# Designing an antibody Fv against a bacterial thioredoxin

The target was a thioredoxin from an Ignavibacteria bacterium. Its site combined loops with helical surface bearing both acidic and hydrophobic side chains.

Target sequence: MNRLLIYFSLMMALVFSSCQNKAQNMDGQAQVSEFKLKPNLEIIQFHSEHRCQTCMDIEAMTKEAILPYRGIPFRLINVDDSNNKTISYEFRTAGTSLFIYDPVQGKKLDLTDFAFMNASDKEKFIKGLQKEIDNF

Starting Fv: VH: QVQLQESGPGLVAPSQSLSITCTVSGFSLTSSFVNWVRQPPGKGLEWLGMILTRGSTLYNSALKSRLSISKDNSKSQVFLKMNSLHTDDTARYYCARDNGSTFEYWGQGTTLTVSS VL: DIVLTQSPASLSASVGETVTITCRASGNIDIFLAWYQQKQGKSPQLLVYSASKLEDGVPSRFSGSGSGTQYSLKINSLQPEDFGSYYCQHDSSFPRTFGGGTKLEIK

Co-folded model of the target and the binder:
């Protein structure tokens, strides 16, 4: 069995699939890549067991704000859960907080004050959070 | 152990300014919110304002023009300043840690008397 | 601002009785209401949060209920250490406000 012929046959199939997948993928990937791609970012909201209306509103608006971004996970972490002590300590948080986080670079941006001060203005919250994500 | 302790001048003349310090221990001011609440003698509780983890402030709108809240994270201190004191500002002043919705830890409070 | 109206303003009861105090909000605060106890000369202490959840260490004779604009704190089998003032407080919006208080005196 000729290994070079196998590689050439796989390469030709991938090139054909790539040309047809490029046409399909450019249609699908062009729409997907127009969603603001941030492959290394996470959004993390911490909260205590005692949640207020503002804490709930921040969660809902954050989930909405990240919809245009492909692949940004949102994590909701209860600091009073004993299983979350390590991550809560890593972020230096004991209650309600919001972060943009890059686990590869270890970069954290604390947006807690922004989130609280804008929680009653949905448009301002969403646009402001998206601006911080874009500039991160 | 989470603890908060207020200290202030005790007695101040009308039209002067108030400065009260809340010293905290058992938690970091970069990880929690601190609120100020006062209670006039024989009366109820009044929320004055709060300071958030990065130093943003929210104030009771009725008192906003006279209030200033600030903090020093390295000293574990939160400061309440109030200008243009009236006899109606006579009260016990508390600081309290905010867990995200409610005041789970309170200082013992410090009494301010505004009298000539 | 949300105004919280507590009722009654004062109340006398005997040890062993059951008492109920109420808090009415001027607008919908969903379930974002807390109850505090303040014994004379002491700081307020959290009893109930989220309308009905008991803070750790609070005796089970205390219970909170309500939603929307109407809330109650019930104390079953009143004990001598329960006398003092009770305050409701909302955290549905800013400013946070307290009710006017209910002074509970033991007969």
């Amino acid at each position: 069995m000729n290994r070079l012929l196998i590689y050439f046959s796989l390469m030709m199939a991938l090139v054909f699939s790539s040309c047809q997948n490029k046409a399909q993928n450019m249609d699908g990937q062009a729409q997907v890549s127009e969603f603001k791609l941030k492959p290394n970012l996470e959004i993390i909201q911490f909260h205590s067991e005692h949640r207020c209306q503002t804490c709930m509103d921040i969660e809902a608006m954050t989930k909405e704000a990240i919809l245009p971004y492909r692949g940004i996970p949102f994590r909701l972490i209860n600091v009073d859960d004993s299983n979350n002590k390590t991550i809560s300590y890593e972020f230096r948080t004991a209650g309600t907080s919001l972060f943009i986080y890059d686990p590869v670079q270890g970069k954290k941006l604390d947006l807690t004050d922004f989130a609280f001060m804008n929680a009653s203005d949905k448009e301002k919250f969403i646009k402001g959070l998206q601006k911080e994500i874009d500039n991160f | 152990q989470v603890q908060l302790q207020e200290s202030g001048p005790g007695l101040v003349a009308p039209s002067q300014s108030l400065s009260i310090t809340c010293t905290v221990s058992g938690f970091s001011l970069t990880s929690s919110f601190v609120n100020w609440v006062r209670q006039p003698p024989g009366k109820g509780l009044e929320w004055l304002g709060m300071i958030l983890t990065r130093g943003s402030t929210l104030y009771n709108s009725a008192l906003k023009s006279r209030l200033s809240i600030s903090k020093d994270n390295s000293k574990s201190q939160v400061f309440l300043k109030m200008n243009s004191l009236h006899t109606d500002d006579t009260a016990r002043y508390y600081c309290a840690r905010d867990n995200g919705s409610t005041f789970e830890y309170w200082g013992q409070g410090t009494t301010l008397t505004v009298s000539s | 601002d949300i105004v919280l109206t507590q009722s009654p303003a004062s109340l006398s009861a005997s040890v062993g009785e059951t008492v109920t105090i109420t808090c009415r909000a001027s607008g919908n605060i969903d379930i974002f209401l807390a109850w505090y106890q303040q014994k004379q000369g002491k700081s307020p202490q959290l009893l109930v949060y989220s309308a009905s959840k008991l803070e750790d260490g609070v005796p089970s004779r205390f219970s909170g209920s309500g939603s929307g604009t109407q809330y109650s704190l019930k104390i079953n089998s009143l004990q001598p250490e329960d006398f003092g003032s009770y305050y409701c407080q909302h955290d549905s919006s800013f400013p946070r406000t307290f009710g006017g208080g209910t002074k509970l005196e033991i007969k």

Binder residues carry HC (heavy chain) or LC (light chain), and unprefixed residues belong to the target. Numbering is sequential along each chain. All structures and binding outcomes were computational estimates, and none was measured. Each mutant was made from, and compared with, the best design so far, called the incumbent.

## 1. HC S32T

HC S32, in CDR-H1, grazed A94. With threonine there, predicted affinity was essentially unchanged, and the starting design remained the incumbent. Threonine also only grazed A94, so its extra methyl probably added little. HC N99 traded its contacts with H50 for a hydrogen bond to the A94 backbone.

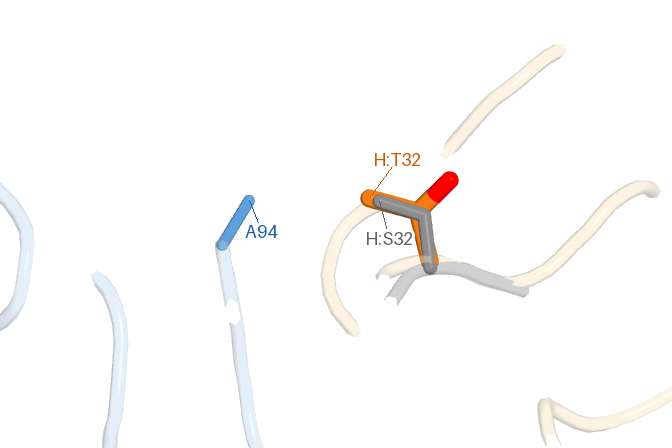
HC S32T beside A94, with the old side chain gray, the new one orange and the target blue. Each close-up shows one of several predicted models, with close polar atoms joined by dashes; the discussion ignores those that don't recur across predictions.

## 2. LC D91I and LC S92K

In CDR-L3, LC D91 rested against C52 and LC S92 brushed Q53. The modelled interaction got stronger, and this mutant became the incumbent. LC K92 packed against Q53 and hydrogen-bonded to it, LC I91 lightly touched R51, C52 and Q53, and HC S101 gained a hydrogen bond to the H50 backbone. Lysine's reach may have helped, but neither change was tested alone.

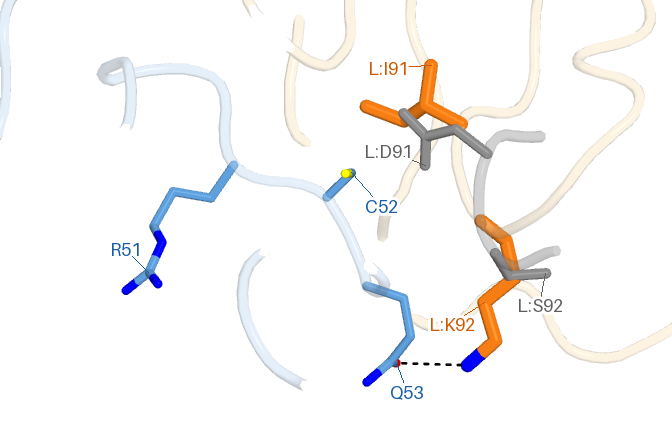
LC D91I and LC S92K with R51, C52 and Q53.

## 3. HC S56T

HC S56, in CDR-H2, hydrogen-bonded to D113 through backbone and side chain, and lay against M117. Predicted affinity fell sharply, so serine stayed. No reliable complex emerged. Threonine keeps the hydroxyl, which suggests that its branch was hard to accommodate.

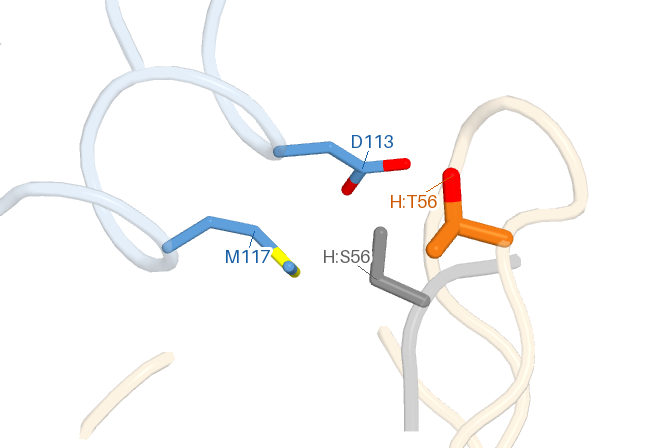
HC S56T with D113 and M117.

## 4. LC R96S

LC R96, in CDR-L3, made only glancing contact with C52 and F116. Serine was predicted to diminish binding greatly and was dropped. The mutant could not be placed with confidence. Such light contacts do not explain the loss, though arginine may have supported neighboring loops.

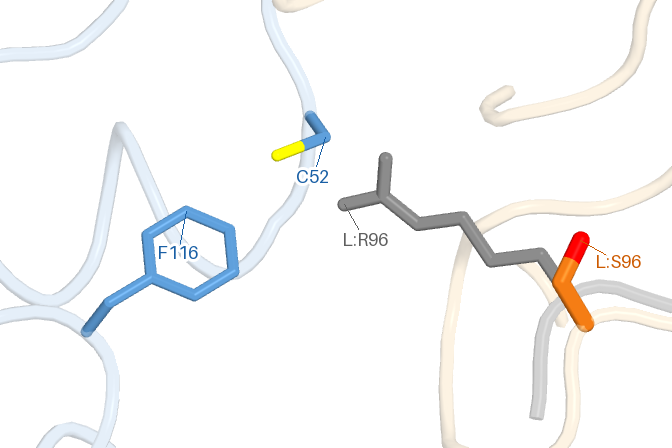
LC R96S overlaid on the incumbent's pose, near C52 and F116.

## 5. HC L52R

HC L52, in CDR-H2, sat against the helical residues D113, F116 and M117. The modelled interaction got much weaker, and the incumbent stood. No dependable binding arrangement was found. Although arginine can pair with aspartate, its length and charge probably suited this largely hydrophobic patch poorly.

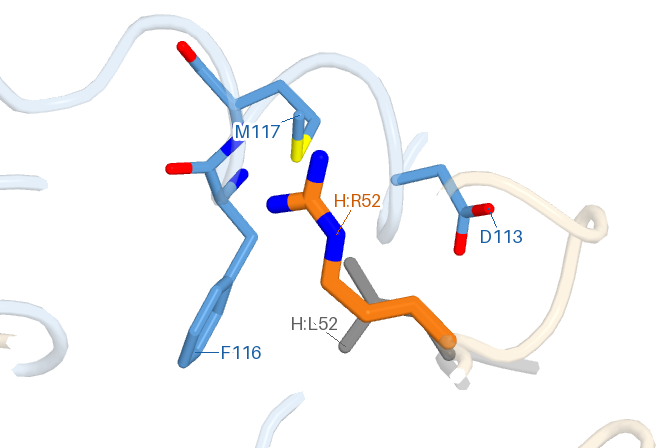
HC L52R overlaid on the incumbent's pose, near D113, F116 and M117.

## 6. HC L52I and HC S56D

Both original residues touched D113 and M117, and HC L52 also reached F116. Predicted affinity fell steeply, and neither change was kept. Isoleucine retained leucine's partners, whereas HC D56 lost the side-chain hydrogen bond and put a negative charge beside D113. Repulsion is a likely cause, although isoleucine may have contributed.

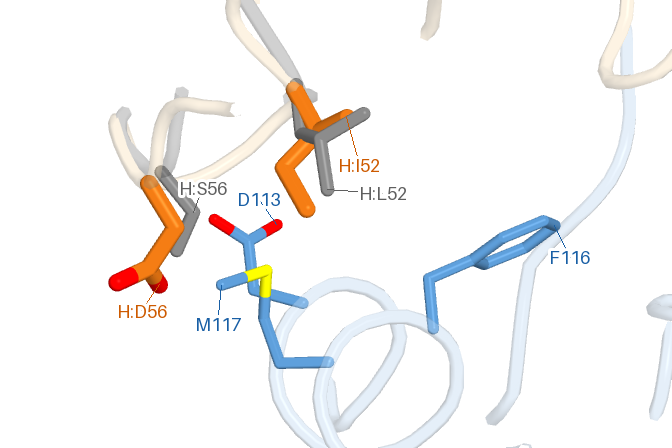
HC L52I and HC S56D with D113, F116 and M117.

## 7. HC G100V and HC S101Y

In CDR-H3, HC G100 skimmed C52, T96 and F116, while HC S101 contacted C52 and hydrogen-bonded to the H50 backbone. The pair was predicted to diminish binding severely and was discarded. The mutant's placement was uncertain. One or both larger side chains may have crowded the interface.

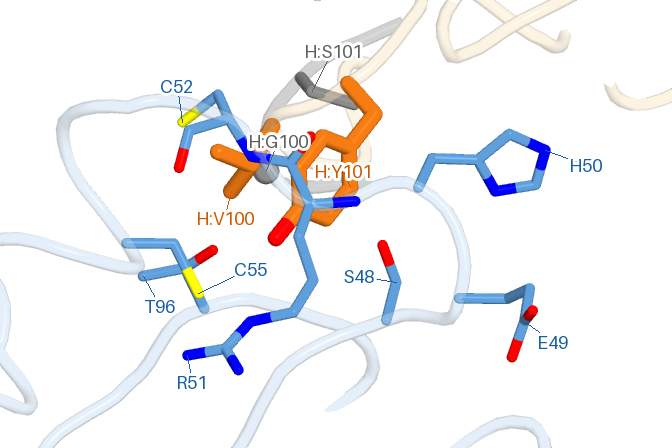
HC G100V and HC S101Y overlaid on the incumbent's pose, near S48 through C52, C55 and T96.

## 8. HC T53L and HC N99L

HC T53, in CDR-H2, hydrogen-bonded to D113, and HC N99, in CDR-H3, to S48 and H50. Predicted affinity rose, and both leucines joined the incumbent. HC L53 kept the backbone bond to D113 and added packing against T112. HC L99 lay along A94 and G95, with a backbone-to-backbone hydrogen bond to T96, which HC F33 now touched too. These gains apparently outweighed the lost polar contacts, though each change's share is unknown.

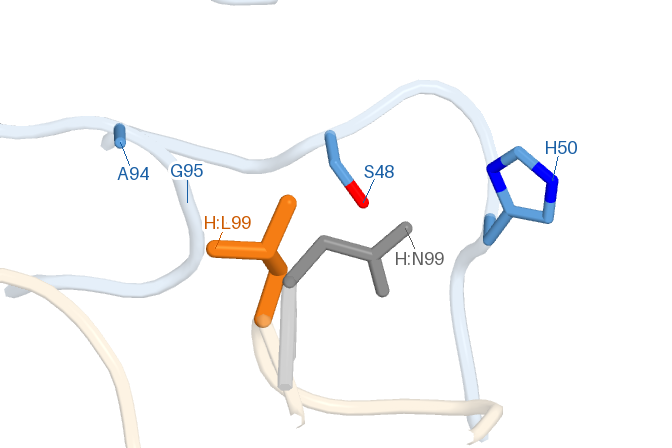
HC N99L with S48, H50, A94 and G95.

## 9. HC L52G and HC L99G

HC L52 covered D113, F116 and M117, and HC L99 engaged A94 through T96. With two glycines, the modelled interaction became far weaker, so the leucines stayed. The pose shifted, HC G52 scarcely reached D113, and HC G99 held no consistent contact. Lost packing and added flexibility are plausible causes.

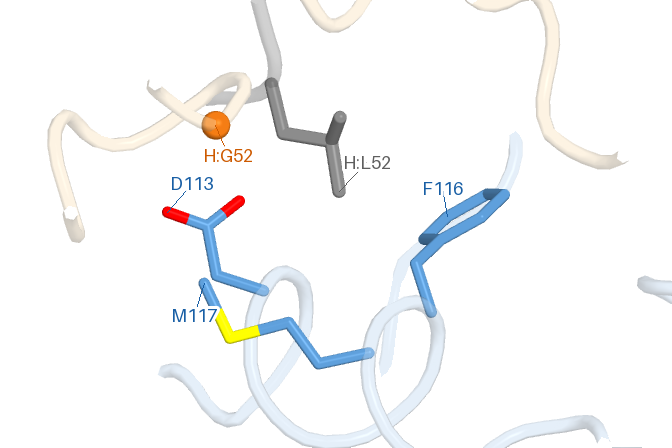
HC L52G with D113, F116 and M117.

## 10. HC G100R

HC G100 lay just within reach of C52, T96 and F116. Arginine brought a large fall in predicted affinity and was rejected. It met S48 and formed a salt bridge with D80, and HC S101 gained packing against C52. However, HC F33 lost its packing with T96, and the hydrogen bonds from HC L99 to T96 and HC S101 to H50 disappeared. As with the valine-containing mutant, bulk here probably disturbed the loop's fit.

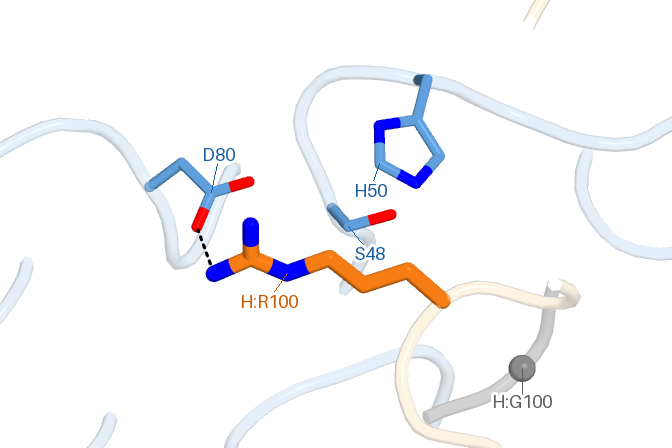
HC G100R near S48, H50 and D80, with the incumbent overlaid on the mutant's pose.

## 11. HC L52G

This time the leucine facing D113, F116 and M117 was replaced alone. The modelled interaction got much weaker, and the incumbent held. Glycine kept only faint contact with D113, and HC F33 no longer packed against T96. This change alone sufficed for a large loss, probably by uncovering the hydrophobic patch.

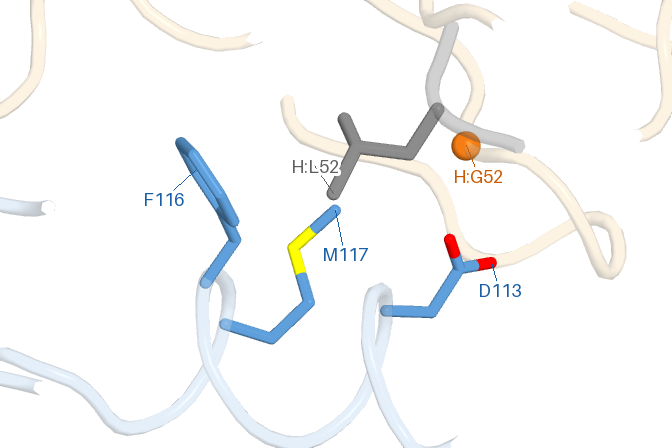
The single change HC L52G with D113, F116 and M117.

## 12. HC F103L

HC F103, in CDR-H3, had no persistent contact with the target. Leucine was predicted to boost binding, giving a new incumbent. It also stayed clear of the target, but hydrogen bonds appeared from HC S101 to the R51 backbone and from HC E104 to H50. The smaller side chain may have let the loop settle differently.

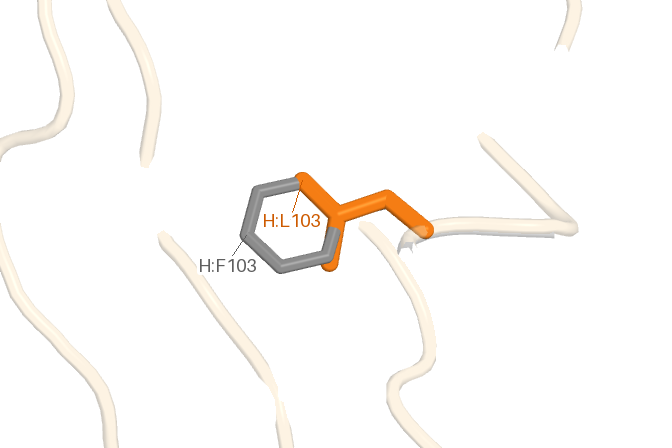
HC F103L, with no target residue near enough to draw.

## 13. HC G55K and HC L58H

In CDR-H2, the HC G55 backbone hydrogen-bonded to D113, and HC L58 leaned on M117. Predicted affinity fell heavily, and both changes were dropped. Both contacts survived, leaving the result unexplained by them. The loop may need glycine's flexibility, or methionine may prefer leucine to the more polar histidine.

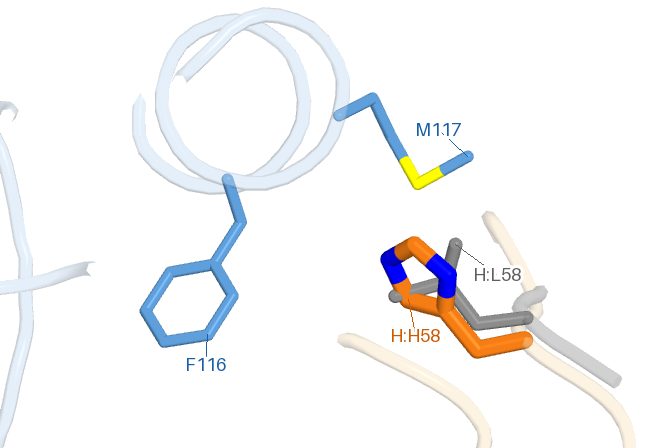
HC L58H with F116 and M117.

## 14. LC F94I and LC R96Q

In CDR-L3, LC F94 pressed against F116, while LC R96 brushed C52, T54 and F116. Together the changes were predicted to diminish binding greatly, and the incumbent remained. No trustworthy pose resulted. Losing the aromatic contact could have mattered, as could losing arginine, given the result for LC R96S.

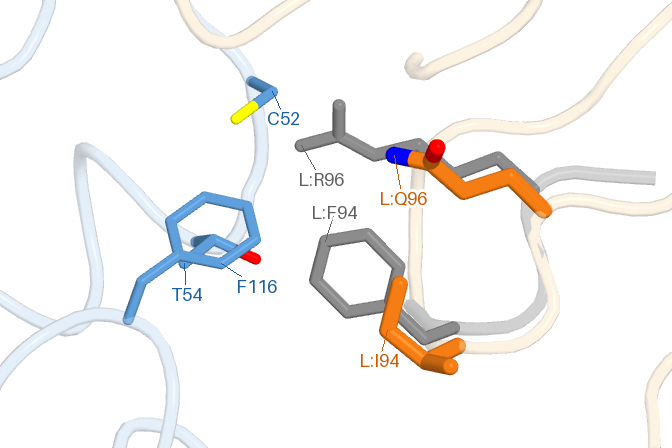
LC F94I and LC R96Q with C52, T54 and F116.

## What the target wants from a binder

The best design was mutant 12, carrying HC T53L, HC N99L, HC F103L, LC D91I and LC S92K. Its predicted affinity was far above the starting design's, and its interface was modelled with confidence.

Final Fv: VH: QVQLQESGPGLVAPSQSLSITCTVSGFSLTSSFVNWVRQPPGKGLEWLGMILLRGSTLYNSALKSRLSISKDNSKSQVFLKMNSLHTDDTARYYCARDLGSTLEYWGQGTTLTVSS VL: DIVLTQSPASLSASVGETVTITCRASGNIDIFLAWYQQKQGKSPQLLVYSASKLEDGVPSRFSGSGSGTQYSLKINSLQPEDFGSYYCQHIKSFPRTFGGGTKLEIK

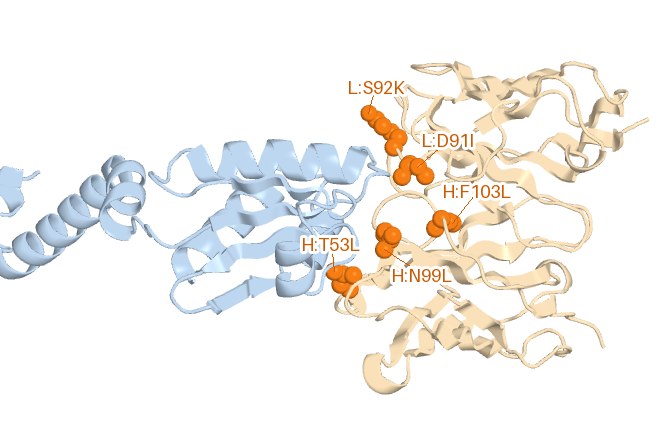
The final complex, with the target pale blue, the binder pale orange and changed side chains as orange spheres.

At the helix spanning T112 to M117, the predictions favored hydrophobic side chains: leucines at HC 52, 53 and 58, and phenylalanines at HC 33 and LC 94. Of these, only HC L52 was tested alone. D113 was best served by CDR-H2 backbone hydrogen bonds and the small, hydroxyl-bearing HC S56.

Elsewhere they favored leucine at HC 99 along A94 to T96, isoleucine at LC 91 against C52, and polar partners for H50 to Q53, including HC S101, HC E104 and LC K92. Behind the interface, leucine was preferred to phenylalanine at HC 103.

They disfavored arginine or glycine at HC 52, branching and probably negative charge at HC 56, bulk at HC 100, and replacing LC R96. Paired changes also argued, less directly, for keeping HC G55, HC L58 and LC F94.